Researcher: The target is a winged helix-turn-helix transcriptional regulator from Clostridium scindens. Its site is a mostly helical surface mixing aromatic, aliphatic and charged side chains.

Target sequence: MKNSIIMSIECSQKVITNKWKLHIIFYLASGPKRFGELLYHNPGITQRTLSNNLRQLLDDGMLIKKVYPEVPPRTEYSLTPIGEEFIPVLESLVNWGFKYSERNNTSTSSPFSVDNLDS

Starting 77-residue minibinder: SEKEEELEVNEDLQIIVGFKMVRLRIQKRKAEEELAEPNAKNPKALRKILKKANKALEKAAKEHKALEEQFKIIMAQ

Backbone model:
């Protein structure tokens, strides 16, 4: 066995410590997107920064890129199956983060009702 | 600002709906993989899961599209 428990966490660290990668993954959760759509829906990101983050996510196997033979060619990005399986992990982190914040900062509250989550 | 607050709320809602869509796609993929096995134990139940997942995905896609259109309206303000 090559991987320890600690080494298994390292792959997630690359994604969760980078706000642009998180935003890209979150937006792609709804389906395939073009470069321009990703740029528009991530205000403040530059084309160079978006291109670099997409390349890293592609290299890491989180995304796939499809080029459709139109004139001009249409390119779409989407989550891979393993990239989609990361979404439930992120959801758990979000839920933990809200619980953690309630303990340390009473002015912070969840935007979601617990009853909605249970039903 | 008010515009920034509205965008943050819209973004949170898009994330929530997107996560729901991913969970449905994962459920659908698992059911499809089980149905493809020669000895699927409960094919009727698996097909019911797929039908429900597809219907829920259609609803979620409409919700997400509406949120994207609202995002554009907010950005244009």
């Amino acid at each position: 066995m090559k991987n320890s428990i600690i080494m298994s966490i390292e792959c997630s660290q690359k994604v969760i410590t980078n706000k642009w990668k998180l935003h890209i993954i979150f937006y792609l959760a709804s389906g395939p997107k073009r470069f321009g759509e990703l740029l528009y829906h991530n205000p403040g990101i530059t084309q160079r920064t978006l291109s670099n983050n997409l390349r890293q996510l592609l290299d890491d196997g989180m995304l796939i890129k499809k080029v459709y033979p139109e004139v001009p060619p249409r390119t779409e990005y989407s989550l891979t199956p393993i990239g989609e399986e990361f979404i439930p992990v992120l959801e758990s982190l979000v839920n933990w983060g809200f619980k953690y914040s309630e303990r340390n900062n009473t002015s912070t509250s969840s935007p979601f009702s617990v009853d909605n989550l249970d039903s | 600002s008010e515009k920034e607050e509205e965008l943050e709320v819209n973004e949170d809602l898009q994330i929530i709906v997107g996560f729901k869509m991913v969970r449905l796609r994962i459920q659908k993929r698992k059911a499809e993989e089980e149905l493809a096995e020669p000895n699927a134990k409960n094919p009727k139940a698996l097909r019911k899961i797929l039908k429900k997942a597809n219907k829920a995905l259609e609803k979620a896609a409409k919700e997400h599209k509406a949120l994207e259109e609202q995002f554009k309206i907010i950005m244009a303000q």

Modeller: Binder helix 1 lies across target Phe26, Ile87 and nearby glutamates, while helix 2 meets target Tyr27, Ser30, Lys33 and Tyr40. All structures and binding effects here are computed predictions, not measurements.

Researcher: What do binder swaps Arg25Glu and Arg29Gln do? Both arginines form salt bridges with target Glu84, and Arg25 hydrogen-bonds to the target's Ala29 backbone.

Modeller: Predicted affinity falls sharply against the parent sequence, meaning the best design so far. The mutant has no reliable placement. Removing both positive charges and putting an acid near Glu84 probably turns attraction into repulsion.

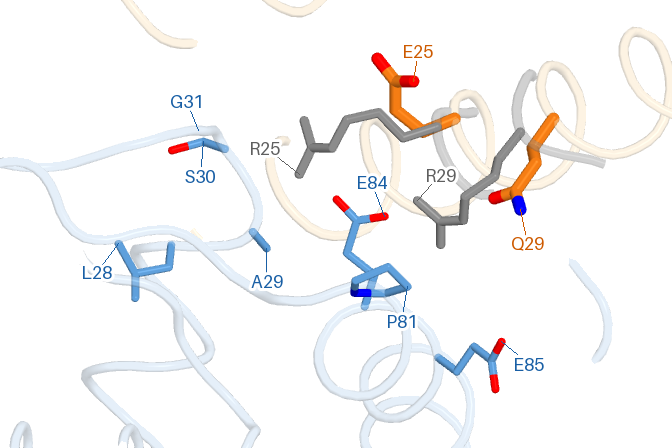
Arg25Glu and Arg29Gln near target Ala29 and Glu84, with old side chains gray, new ones orange and target residues blue. In every panel, a dashed line is a polar contact in that particular model; only those that persist from model to model count as bonds in the text.

Researcher: And Arg25Lys at that same position, with Leu50Val, where the helix 2 leucine has no steady target contact?

Modeller: The modelled interaction gets weaker. Lysine keeps the bridge to target Glu84 but loses the Ala29 backbone bond, suggesting that arginine's branched tip supplies more than charge. Leu50Val could also contribute.

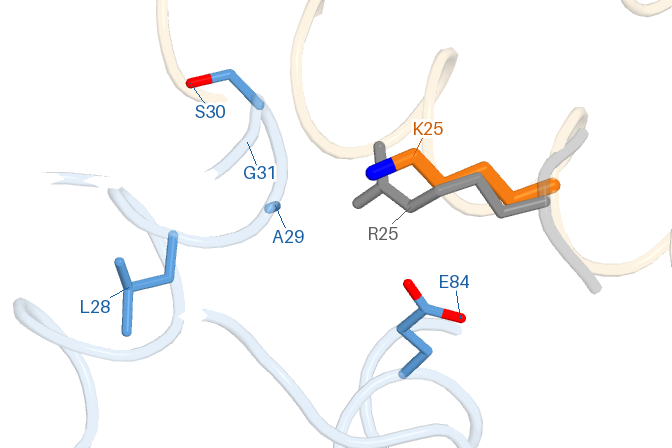
Arg25Lys beside target Ala29 and Glu84.

Researcher: What about Gln14Glu and Phe19Ile in helix 1? The glutamine grazes target Tyr27 and His41; the phenylalanine rests against target Phe26, Ile87 and Glu91.

Modeller: Predicted affinity rises, and both swaps enter the parent sequence. Each position keeps its neighbours, while binder Met75 gains contact with target Pro43 and binder Glu68 loses its hydrogen bond to target Tyr27. The smaller isoleucine may fit the hydrophobic patch better, though neither swap is isolated.

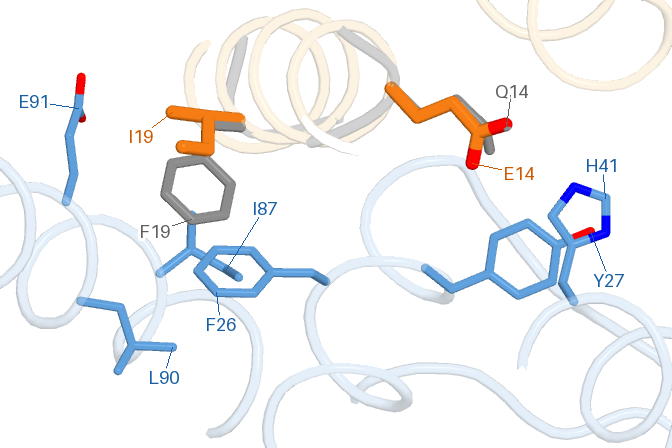
Phe19Ile and Gln14Glu with target Phe26, Ile87 and His41.

Researcher: How do Arg25Ala and Ile26Ala fare? The arginine holds target Ala29 and Glu84, and the isoleucine lies against target Glu85 and Pro88.

Modeller: This mutant is expected to be a far weaker binder, and its position is uncertain. Alanines are probably too short to replace either the polar links or the packing.

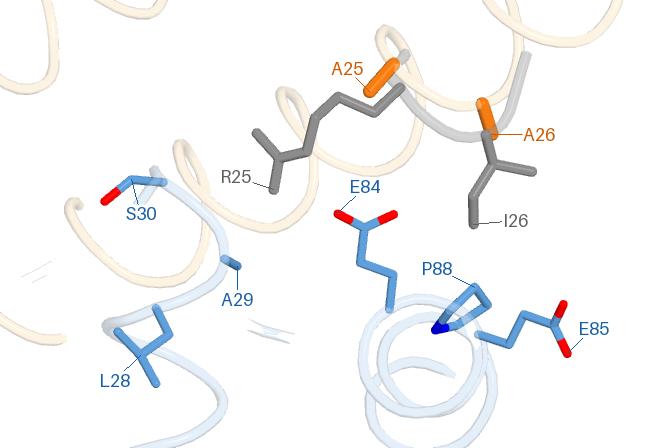
Arg25Ala and Ile26Ala near target Glu84, Glu85 and Pro88.

Researcher: Consider Glu8Phe and Glu68Arg. Glu8 in helix 1 has no steady partner; Glu68 in helix 2 touches target Tyr27 and His41 and pairs with Lys33.

Modeller: The modelled interaction gets much weaker. Phe8 stays unengaged. Arg68 finds target Glu37 but puts positive charge beside target Lys33, a repulsion that may outweigh the new salt bridge.

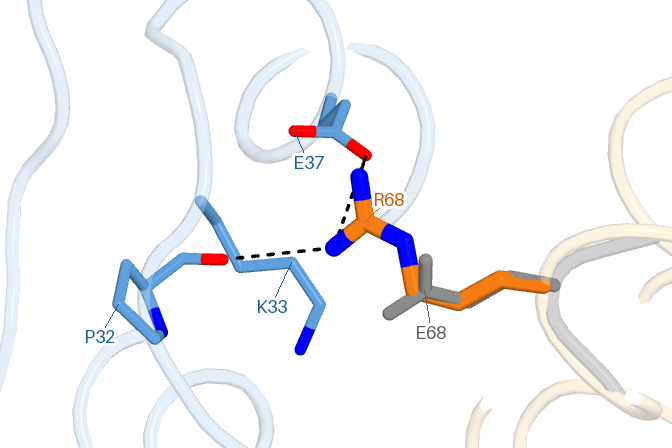
Glu68Arg near target Lys33 and Glu37, with the old binder overlaid on the new pose.

Researcher: What of Asp12His and Ile19Lys in helix 1? The aspartate makes no lasting contact, while the isoleucine covers target Phe26, Ile87 and Glu91.

Modeller: They are expected to hurt badly, and no dependable bound arrangement emerges. Burying lysine's charge against hydrophobic residues is probably costly, even with target Glu91 nearby.

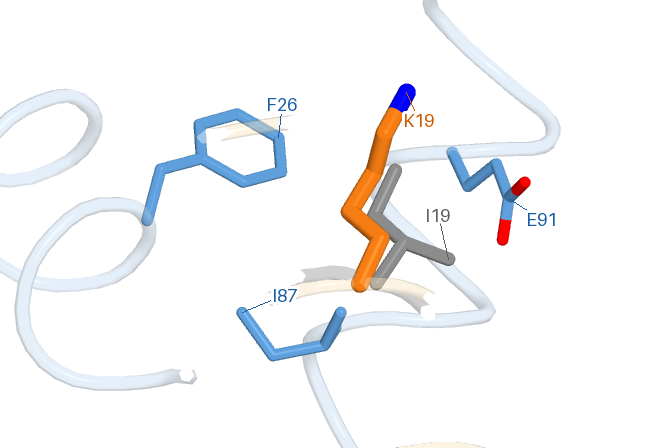
Ile19Lys with target Phe26, Ile87 and Glu91.

Researcher: And Glu14Trp with Ile15Asn? The glutamate brushes target Tyr27 and His41, and the isoleucine sits on target Phe26.

Modeller: Predicted affinity falls steeply, with no clear docking position. Polar asparagine likely makes a poor cover for Phe26, and tryptophan may crowd the interface edge.

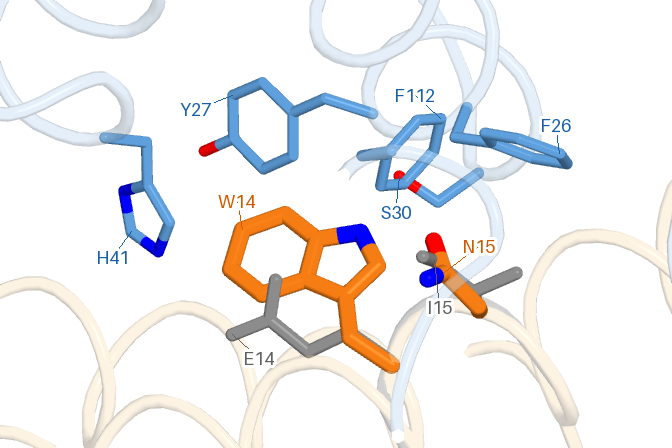
Glu14Trp and Ile15Asn, overlaid on the earlier pose, near target Phe26, Tyr27 and His41.

Researcher: What about His64Phe and Lys72Arg in helix 2? The histidine touches target Tyr27 and hydrogen-bonds to Ser30; the lysine lies against target Tyr40.

Modeller: The modelled interaction gets stronger, so both join the parent sequence. Phe64 contacts target Tyr27 and Ser30 without the hydrogen bond, Arg72 stays on target Tyr40, and binder Glu68 regains its bond to Tyr27. A less polar ring may suit the tyrosine better, although arginine could share the credit.

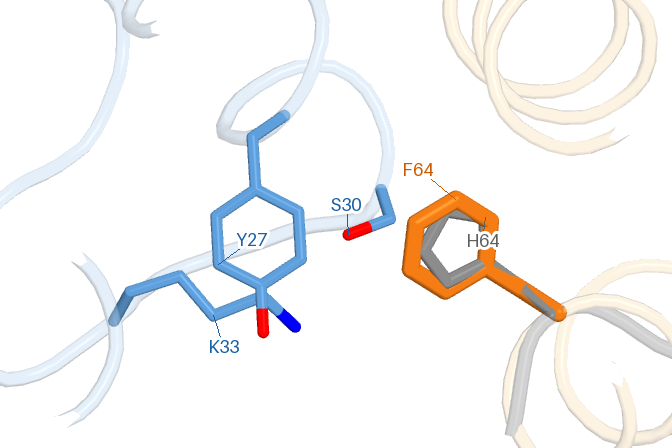
His64Phe beside target Tyr27 and Ser30.

Researcher: How about Glu11Ser and Phe64Ser? The helix 1 glutamate hydrogen-bonds to target His23, and the ring meets target Tyr27 and Ser30.

Modeller: A much weaker binder is expected. Ser11 loses the bond, and Ser64 only skims target Ser30. Both serines seem too short to do their predecessors' jobs.

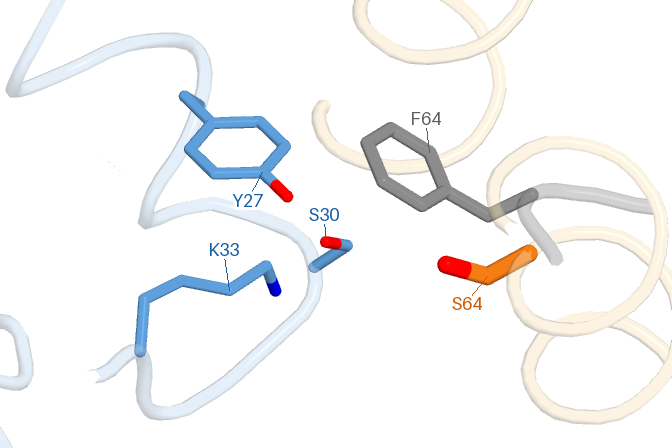
Phe64Ser near target Tyr27 and Ser30.

Researcher: Take Glu8Ala and Arg23Gly. The glutamate is unengaged, while the helix 1 arginine touches target Pro88 and bridges to Glu91.

Modeller: Predicted affinity is about unchanged, and the parent sequence stays. Neither new residue holds the target. The lost salt bridge may be worth little, as is common when water competes for the charges.

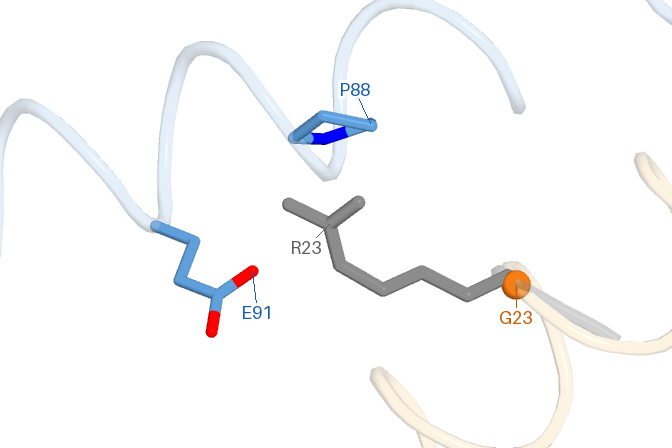
Arg23Gly beside target Pro88 and Glu91.

Researcher: What happens with Ile26Thr and Glu68Leu? The isoleucine meets target Glu85 and Pro88; the glutamate bonds with target Tyr27 and Lys33.

Modeller: The pair is expected to hurt greatly. Thr26 loses steady contact, and Leu68 touches target Tyr27 and His41 without either polar link. Lost packing and lost charge pairing probably both matter.

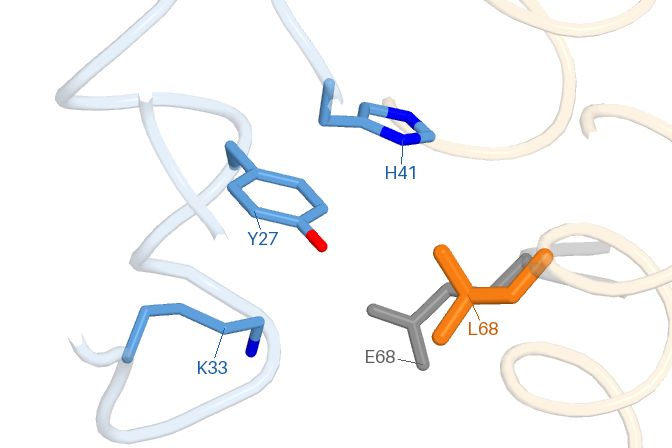
Glu68Leu among target Tyr27, Lys33 and His41.

Researcher: And Glu14Leu with Phe64Met? The glutamate now hydrogen-bonds to target His41, and the ring rests on target Tyr27 and Ser30.

Modeller: The modelled interaction gets far weaker. Leu14 disengages, and Met64 keeps only target Ser30. Hydrophobicity alone apparently cannot replace the hydrogen bond and ring contact together.

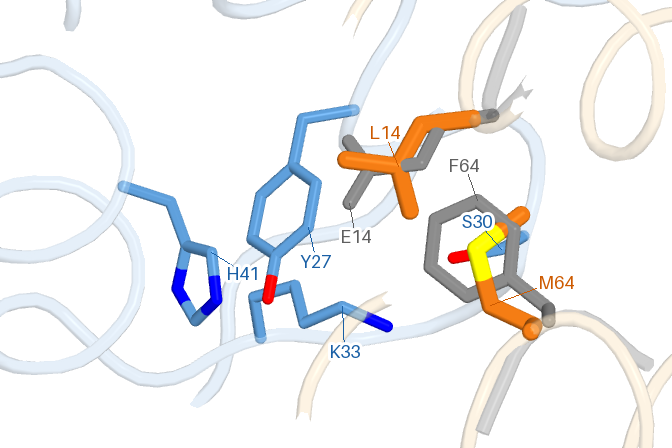
Phe64Met and Glu14Leu with target Tyr27, Ser30 and His41.

Researcher: What about Glu8Asp and Val22Ile? The glutamate has no steady partner; the helix 1 valine sits among target Ala29, Glu84 and Ile87.

Modeller: Predicted affinity falls a long way. Asp8 stays free and Ile22 keeps those neighbours, but the binder shifts, losing hydrogen bonds from its Glu14 and Arg25. The space may be too tight for an extra methyl group.

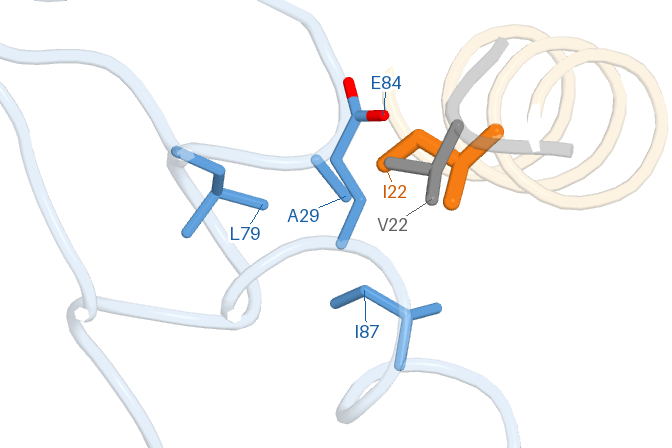
Val22Ile among target Ala29, Glu84 and Ile87.

Researcher: How do Phe64Leu and Glu68Ile fare? Both old residues touch target Tyr27, with the ring also on target Ser30 and the acid paired with target Lys33.

Modeller: This is expected to be a far weaker binder. The pose moves, Leu64 retains only target Ser30, and Ile68 has no stable contact. These aliphatic side chains seem unable to hold the Tyr27 and Lys33 patch.

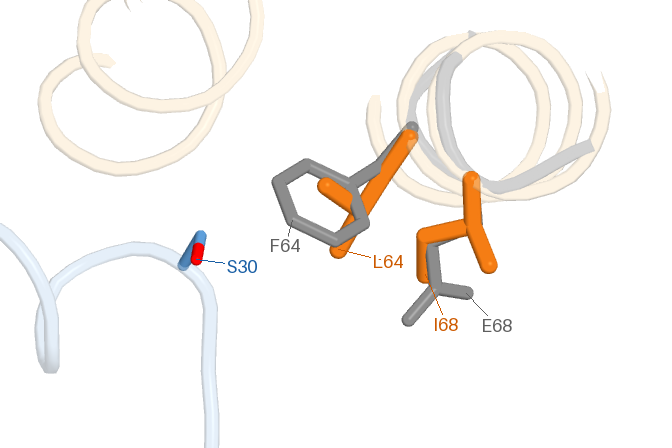
Phe64Leu and Glu68Ile near target Ser30, with the old binder overlaid on the new pose.

Researcher: And Glu8Leu with Phe64Thr, replacing the unengaged glutamate and the ring on target Tyr27 and Ser30?

Modeller: There is a large fall in predicted affinity. Leu8 finds no partner, and Thr64 keeps only target Ser30, again pointing to lost packing against Tyr27.

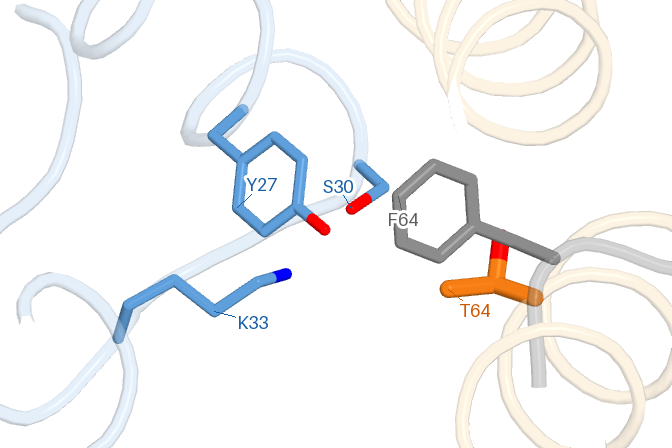
Phe64Thr beside target Tyr27 and Ser30.

Researcher: What do Glu14Lys and Ile15Leu do? The glutamate bonds to target His41, and the isoleucine contacts target Phe26.

Modeller: The modelled interaction gets much weaker. Lys14 scarcely reaches target His41, Leu15 stays on target Phe26, and binder Met75 leaves target Pro43. The missing hydrogen bond is a plausible cause, though leucine's different shape may also count.

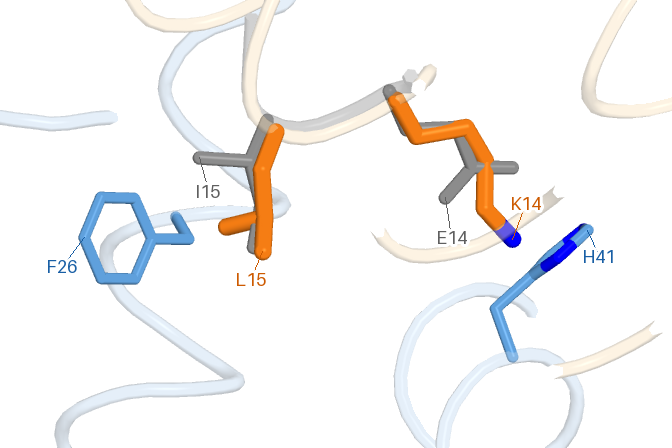
Ile15Leu and Glu14Lys with target Phe26 and His41.

Researcher: Which design is best overall?

Modeller: The one carrying Gln14Glu, Phe19Ile, His64Phe and Lys72Arg. Its interface is confidently predicted, and it is expected to be a far stronger binder than the start.

Its sequence: SEKEEELEVNEDLEIIVGIKMVRLRIQKRKAEEELAEPNAKNPKALRKILKKANKALEKAAKEFKALEEQFRIIMAQ

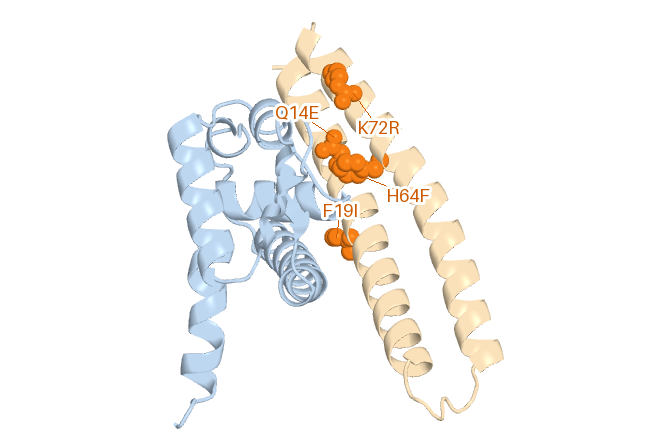
The final complex, with the target pale blue, the binder pale orange and the changed side chains as orange spheres.

Researcher: So what does this target want from a binder?

Modeller: On binder helix 1, the predictions favor compact hydrophobic side chains, Ile15, Ile19 and Val22, over target Phe26 and Ile87, with binder Ile26 against target Pro88. Around them, binder Arg25 and Arg29 pair with target Glu84, and binder Glu11 and Glu14 bond to target His23 and His41. Binder Arg23 appears dispensable.

On helix 2, they favor an aromatic ring at 64 against target Tyr27 and an acid at 68 facing target Lys33, while binder Phe71, Arg72 and Met75 cover target Tyr40 and Pro43.

They disfavor like charges beside target Glu84 or Lys33, polar residues over target Phe26, extra bulk at binder position 22, and nonaromatic replacements at 64. Because the swaps come in pairs, each single-position preference remains an inference.